Fitting a minibinder to a bacterial response regulator

A protein surface that mixes hydrocarbon with polar groups poses a double problem. A binder must cover the nonpolar side chains closely enough to displace water, yet any hydroxyl or backbone amide it buries needs a new hydrogen-bonding partner. The target here, a response regulator from a bacterial two-component system, presents such a mixture across neighboring strands and helices. The binder is a helical miniprotein of 68 residues.

Target sequence: MDRERGSVLLVEDDPNDVALTQRAFERAGLANPLQIVNDGEQAIAYLAGEGPYTDRRRHPLPILVLLDLKLPRRSGFDVLGWVRGVPEVRRLPVVVLTSSAQSPDINRAYDAGANSYLVKPVAFEHLLALVRTLGLYWITTNEGPTLSVRA

Starting binder sequence: SKEEYVKEYESFSEVELRSQESLASLLLNPLRRTGPSSERRKELKKRKEEIFKEIVEAVKEVKKRRAQ

Predicted starting complex, target first:
Amino acid sequence: MDRERGSVLLVEDDPNDVALTQRAFERAGLANPLQIVNDGEQAIAYLAGEGPYTDRRRHPLPILVLLDLKLPRRSGFDVLGWVRGVPEVRRLPVVVLTSSAQSPDINRAYDAGANSYLVKPVAFEHLLALVRTLGLYWITTNEGPTLSVRA
Amino acid sequence: SKEEYVKEYESFSEVELRSQESLASLLLNPLRRTGPSSERRKELKKRKEEIFKEIVEAVKEVKKRRAQ
Repeated sequence: MDRERGSVLLVEDDPNDVALTQRAFERAGLANPLQIVNDGEQAIAYLAGEGPYTDRRRHPLPILVLLDLKLPRRSGFDVLGWVRGVPEVRRLPVVVLTSSAQSPDINRAYDAGANSYLVKPVAFEHLLALVRTLGLYWITTNEGPTLSVRA
Repeated sequence: SKEEYVKEYESFSEVELRSQESLASLLLNPLRRTGPSSERRKELKKRKEEIFKEIVEAVKEVKKRRAQ
């Protein structure tokens, strides 16, 4: 019985975008915990279970990574490359969520192993629609109390 | 429903429509799920596929209307 819903790791340095994404998860009715890291080094440490993230009860491996490419110090491309190079996490779904709609960034992200490339909508209602679509990954497994206890 | 998605997506930019379509492709091909599944999992999978098809069809319909 799964007592915890699968968590989502949000890799995002902009606190406004963190807040908007959190609000969109709430408004969409998603119960999945949203774990947040603010740069590429934190993302790698989280996924490796190192530093402050050694306790997997507090920092479970996510079922999905939402990854901004524009990160300080280590870019989202560096994070993506690392994930795909590490056997324990190389199959983890990584969805890029970033402001760039430029073809070179899109091509590079897919070449590096991104599963999807999503451009951040300007309007909150469009972000909410995007989050609802993400929620379909989890909503059908969490449709009501009896389904939330997914053995 | 497809109709609700079409209504919602009519105001989306082409980039935003591509984002919805890209995400539906990920959801149609989930990487973590393999092997036999219970009757309950089979029902949930069927429901997911129906919803993903509705999203793809809605994107197609919006694009078709824009071309007219």

All structures, and every rise or fall in binding, are computed predictions that no experiment has checked.

In the starting model, the binder's second helix supplies most of the interface. Its Ser19, Gln20 and Ser22 form hydrogen bonds with the target, while its Leu23, Leu26 and Leu27 lie against the surface. The preceding loop reaches target His126, and the third helix meets target Leu136. Each trial alters the best design so far, called the incumbent, and is judged against it.

Trial 1 makes the mutation Arg41→Asn in the binder's third helix, and the modelled interface improves. Neither side chain holds a steady contact with the target. Elsewhere, binder Ser22 gains a hydrogen bond to target Ser116, and binder Leu31 meets target Pro93. The benefit appears indirect, since the contacts at position 41 do not explain it. This variant becomes the incumbent.

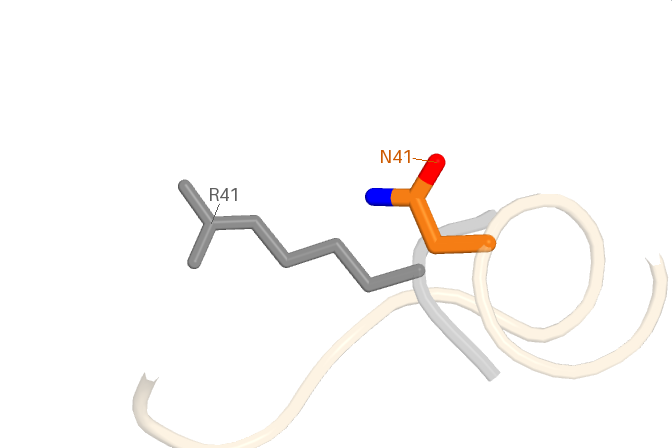
Arg41→Asn, with the old side chain gray and the new one orange; target residues, blue in close-ups, are too distant to be drawn here. Throughout, dashed lines are the polar contacts of just the one model drawn; only those that persist from model to model count as bonds in the text.

Trial 2 introduces Leu26→His in the second helix, and predicted binding is reduced. Histidine rests against target Asn115 just as leucine does, but the bond from binder Ser22 to target Ser116 disappears. A polar imidazole may suit this spot less well than a hydrocarbon side chain. Leu26 stays.

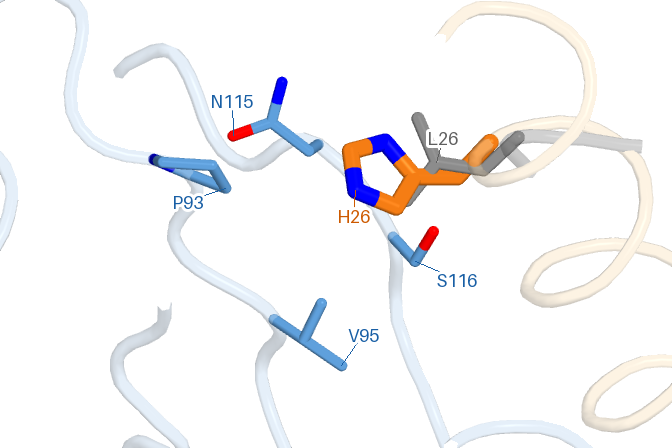
Leu26→His beside target Pro93, Val95, Asn115 and Ser116.

In trial 3, Ser19→Ala underperforms in silico. The serine, in the second helix, touches target Leu118 and Leu130 and hydrogen-bonds to the backbone of target Val119. Alanine keeps only the Leu118 contact, and the binder shifts, losing contacts with target Ala101 and Pro121 while its Leu26 reaches target Tyr137. Because the mutation removes only a hydroxyl, that group probably helps hold the helix in register against the target strand. The serine is retained.

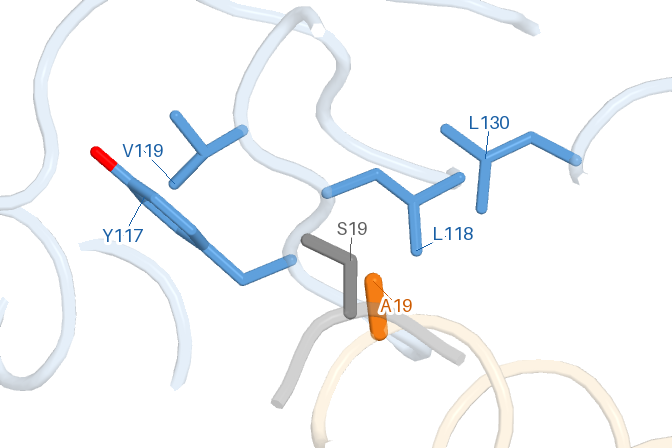
Ser19→Ala with target Tyr117, Leu118, Val119 and Leu130.

Trial 4 tests Arg40→Leu in the third helix, and the modelled interface deteriorates. Arginine only grazes target Pro145, and leucine finds no lasting partner. So small a difference in contact does not account for the result, although exposing leucine to water is generally unfavorable. The mutation is discarded.

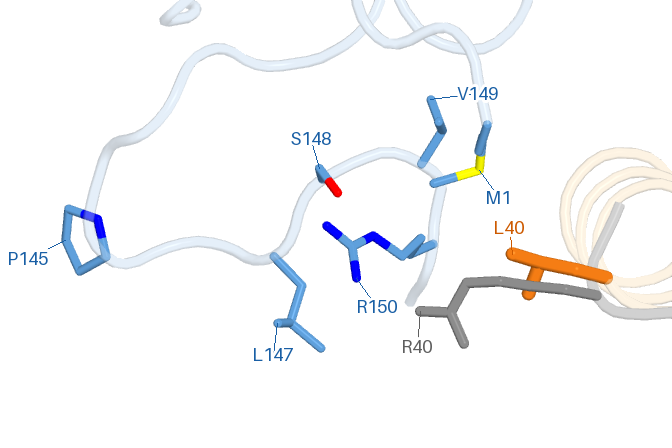
Arg40→Leu with target residues including Pro145, Leu147, Ser148 and Val149.

Trial 5 combines Val15→Ala, Gln20→Leu, Leu23→Arg and Leu44→Val, and predicted binding is greatly reduced. The variant cannot be placed reliably on the target, so only the old contacts offer guidance. Binder Leu23 sits among target Leu118, Leu130, Thr133 and Leu134, where burying a charged arginine would be costly. That is a plausible cause, but the trial also shortens binder Val15, which covers target Ala101 and Val119, and removes the hydrogen-bonding amide of binder Gln20. No single mutation can be blamed, and none is kept.

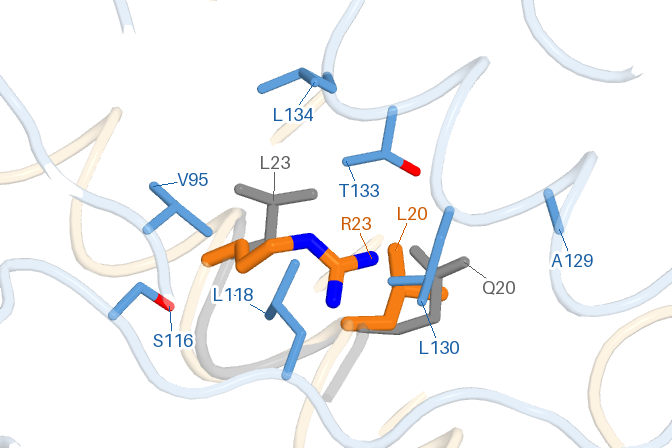
Leu23→Arg and Gln20→Leu, overlaid on the incumbent's pose, with target Leu118, Ala129, Leu130, Thr133 and Leu134.

Trial 6 makes Leu23→Thr alone, and the variant underperforms in silico. Threonine still reaches target Thr133 and Leu134 but loses target Leu118 and Leu130. The binder moves, picking up contacts around target Tyr137, Trp138 and Thr140 while its Ser22 parts from target Tyr110. Leucine seems to bridge the target's strand and helix in a way that the shorter, more polar threonine cannot. Leu23 remains.

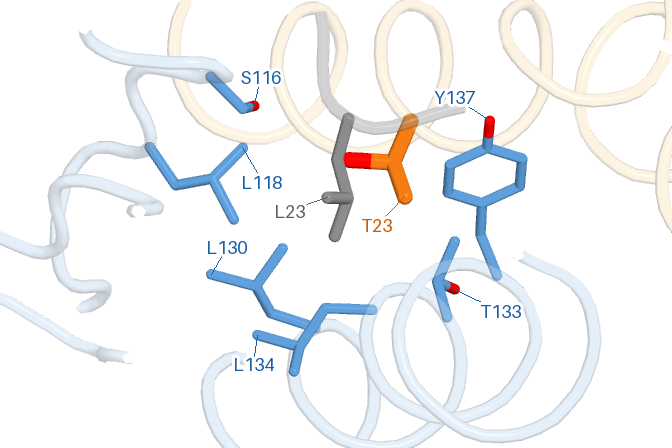
Leu23→Thr among target Leu118, Leu130, Thr133 and Leu134.

With Phe12→His in trial 7, predicted binding is reduced. From the loop before the second helix, phenylalanine covers target His126 and Ala129, whereas histidine meets only His126. The binder settles differently, and its Ser22 loses the hydrogen bonds to target Tyr110 and Ser116. The larger, less polar ring may help steady this version of the binder, and it is retained.

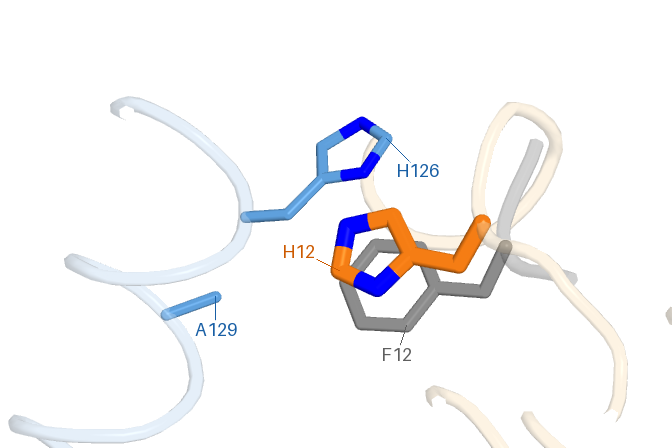
Phe12→His next to target His126 and Ala129.

Trial 8 exchanges one isomer for another, Leu26→Ile, and the modelled interface deteriorates. The side chain's contact moves from target Asn115 to target Ser116. Size and polarity hardly change, so shape is the likely issue: isoleucine branches closer to the backbone and is somewhat less at home in a helix. The incumbent stands.

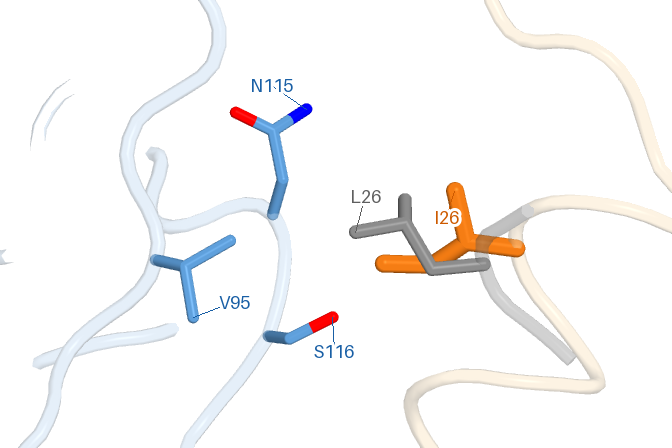
Leu26→Ile with target Val95, Asn115 and Ser116.

In trial 9, Ala24→Pro underperforms in silico. Alanine only brushes target Thr133, and proline makes no stable contact. More tellingly, binder Ser22 loses its bonds to target Tyr110 and Ser116. Proline lacks the backbone amide hydrogen that a helix relies on, so it probably distorts the second helix in the middle of the interface. Alanine is kept.

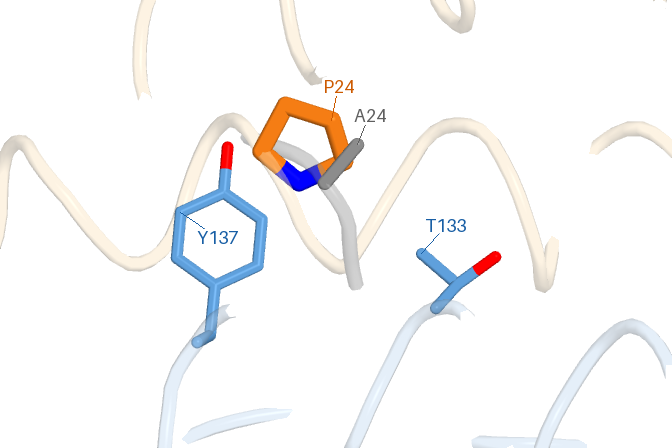
Ala24→Pro near target Thr133 and Tyr137.

Trial 10 pairs Gln20→Leu with Pro30→Ala, both in the second helix, and predicted binding is greatly improved. Glutamine touches target Leu130 and hydrogen-bonds to target Thr133 and the backbone of target Ala129. Leucine gives up those bonds and lays hydrocarbon against Leu130 and Thr133. Alanine settles onto target Tyr137, which proline scarcely reaches, and binder Leu44 gains contact with target Thr140. Better nonpolar burial and a more regular helix are both reasonable explanations, and the trial does not separate them. Both mutations enter the incumbent. Gln20→Leu is also part of trial 5, which shows how little a rejected combination says about each member.

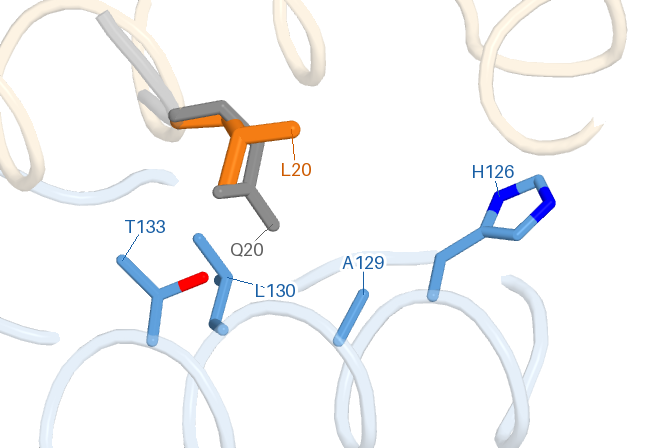
Gln20→Leu with target His126, Ala129, Leu130 and Thr133.

Trial 11 introduces Leu26→Phe, which outperforms the incumbent in silico. Where leucine meets only target Asn115, the phenyl ring spreads across target Val95, Asn115 and Ser116. Taken with the histidine and isoleucine results, this suggests that the patch rewards a side chain that is both broad and nonpolar. Phe26 is carried forward.

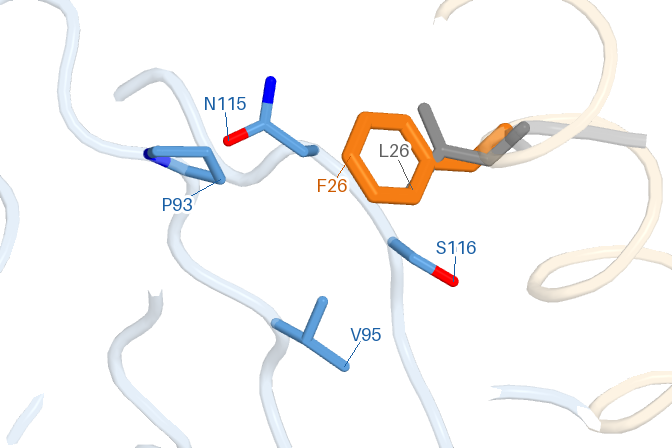
Leu26→Phe beside target Pro93, Val95, Asn115 and Ser116.

Trial 12 joins Leu27→Phe in the second helix with Lys48→Arg in the third, and the modelled interface deteriorates. Phenylalanine keeps target Leu134 and Tyr137 but trades target Thr133 for target Leu64. Lysine lies along target Tyr137 and bonds to its backbone, whereas arginine instead touches target Thr140. Binder Leu23 also loses target Leu130, and binder Phe26 loses target Ser116. Crowding by the new ring, loss of the lysine bond, or both could be responsible. Neither mutation is adopted.

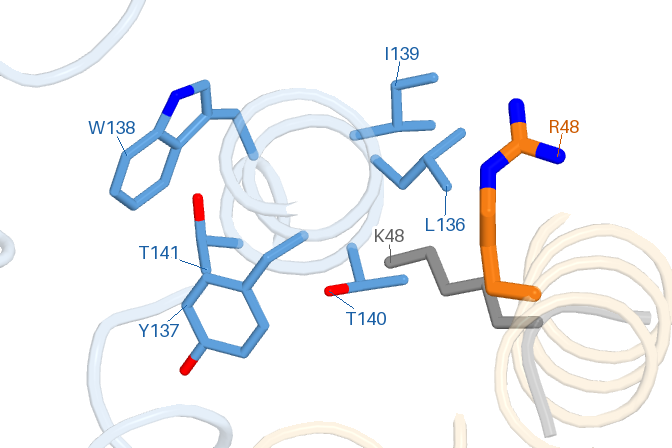
Lys48→Arg alongside the target segment from Leu136 to Thr141.

In trial 13, Phe26→Gln and Leu44→Gln together underperform in silico by a wide margin. Binder Gln26 hydrogen-bonds to target Ser116 and the backbone of target Asn115 but gives up target Val95, and binder Gln44 does not keep leucine's contact with target Thr140. The bond from binder Ser22 to target Ser116 is lost, as is some packing on target Leu130 and Leu134. The new hydrogen bonds apparently fail to repay the lost nonpolar contact, though each mutation's share is unknown. The incumbent is unaltered.

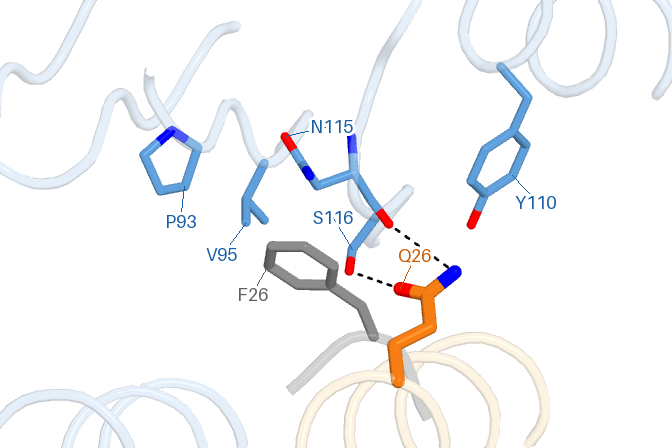
Phe26→Gln with target Val95, Tyr110, Asn115 and Ser116.

Trial 14 makes the loop mutations Ser11→Asn and Phe12→His, and predicted binding is essentially unchanged. Asparagine loses serine's hydrogen bond to target His126. Histidine again touches target His126 without Ala129, but binder Leu20 now covers that alanine. This may be why histidine is tolerated here and not in trial 7, although Asn11 and the other intervening binder mutations could also matter. The pair is not taken up.

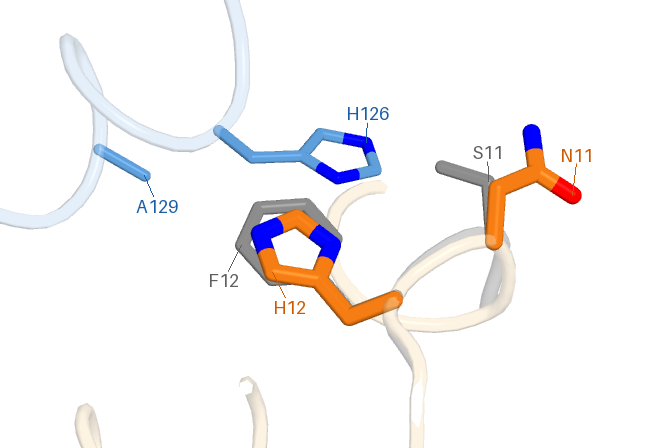
Phe12→His and Ser11→Asn near target His126 and Ala129.

Trial 15 combines Glu16→Leu, Ser22→Ala, Leu23→Phe and Arg40→Met, and the modelled interface deteriorates sharply. No dependable binding geometry emerges. Leucine cannot reproduce the glutamate's hydrogen bond to target His126, nor alanine the serine's bonds to target Tyr110 and Ser116. Phenylalanine may also be too bulky for the target leucines surrounding binder position 23, while the replaced arginine only skims target Glu143. These effects cannot be disentangled, and the whole set is dropped.

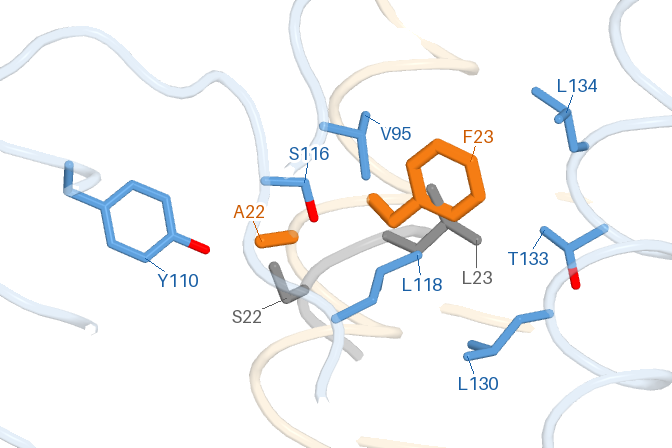
Leu23→Phe and Ser22→Ala with target Tyr110, Ser116, Leu118, Leu130 and Leu134.

In trial 16, Ile51→Val in the third helix leaves predicted binding about the same. Either side chain makes only glancing contact with target Leu136, so removing a carbon probably matters little at this edge of the interface. The incumbent keeps isoleucine.

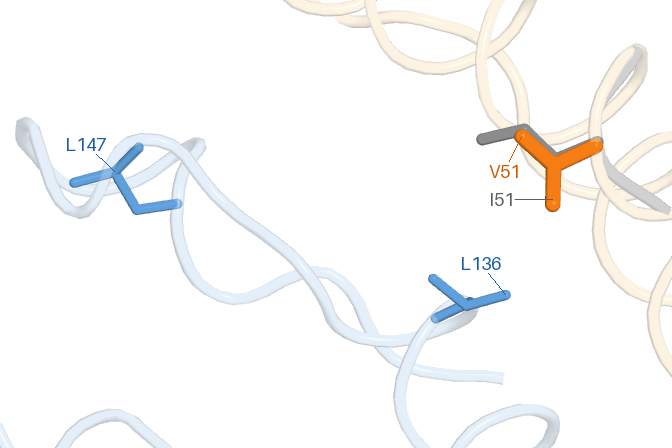
Ile51→Val near target Leu136 and Leu147.

Trial 17 brings together Ser13→Thr, Glu16→Ser, Leu31→Val and Glu43→Lys, and the modelled interface improves. Binder Ser16 preserves glutamate's hydrogen bond and contact with target His126 but releases target Pro121, and binder Thr13 newly grazes that histidine. Binder Val31 rests on target Tyr137 as leucine does, and position 43 has no steady partner before or after. Elsewhere, binder Ser19 gains target Leu130, binder Ser11 loses its bond to target His126, and binder Val15 leaves target Ala101. These mixed changes do not single out a cause. All four mutations are kept.

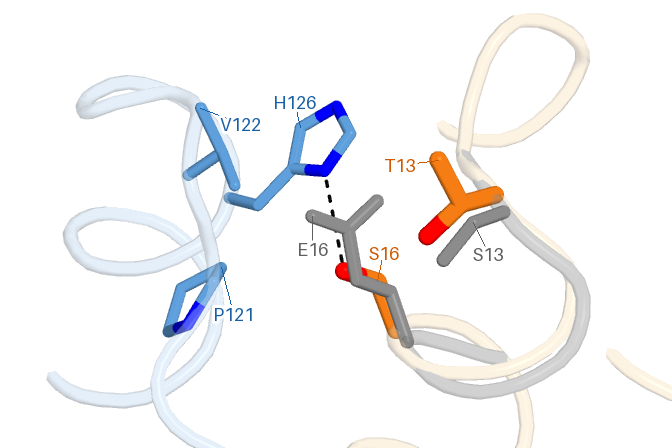
Glu16→Ser and Ser13→Thr with target Pro121, Val122 and His126.

This variant is the best design overall, with predicted binding greatly improved over the start and a confidently modelled interface. It carries Ser13→Thr, Glu16→Ser, Gln20→Leu, Leu26→Phe, Pro30→Ala, Leu31→Val, Arg41→Asn and Glu43→Lys.

Final binder sequence: SKEEYVKEYESFTEVSLRSLESLASFLLNAVRRTGPSSERNKKLKKRKEEIFKEIVEAVKEVKKRRAQ

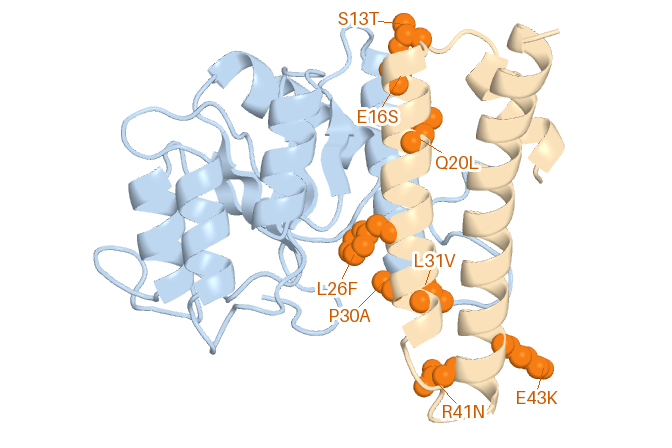
The whole final complex, with the target pale blue, the binder pale orange and the side chains that differ from the start as orange spheres.

For this target, the predictions favor a regular helix with a nonpolar face. At its center, binder Leu23 spans target Leu118, Leu130, Thr133 and Leu134, flanked by leucines at binder positions 20 and 27. Position 26 does best with a broad, nonpolar ring over target Val95, Asn115 and Ser116, while binder Ala30 and Val31 cover target Tyr137.

The favored designs also keep small hydroxyl side chains beside that face. Binder Ser19 bonds to the backbone of target Val119, and binder Ser22 to target Tyr110, Ser116 and the backbone of Tyr117. A hydrogen-bonding residue at binder position 16 and a ring at position 12 engage target His126. From the third helix, binder Leu44, Lys48 and Phe52 support the interface along target Thr133 to Thr140, with the lysine bonding to the backbone, although none of these is tested alone.

The predictions disfavor proline within the binding helix, removal of the hydroxyl at binder position 19, a polar side chain or isoleucine at 26, and a short polar one at 23. Charge or extra bulk at 23 is also suspect, though only on the evidence of combined mutations. Positions 40 and 41 affect predicted binding while making little or no contact, so residues outside the interface should not be assumed neutral.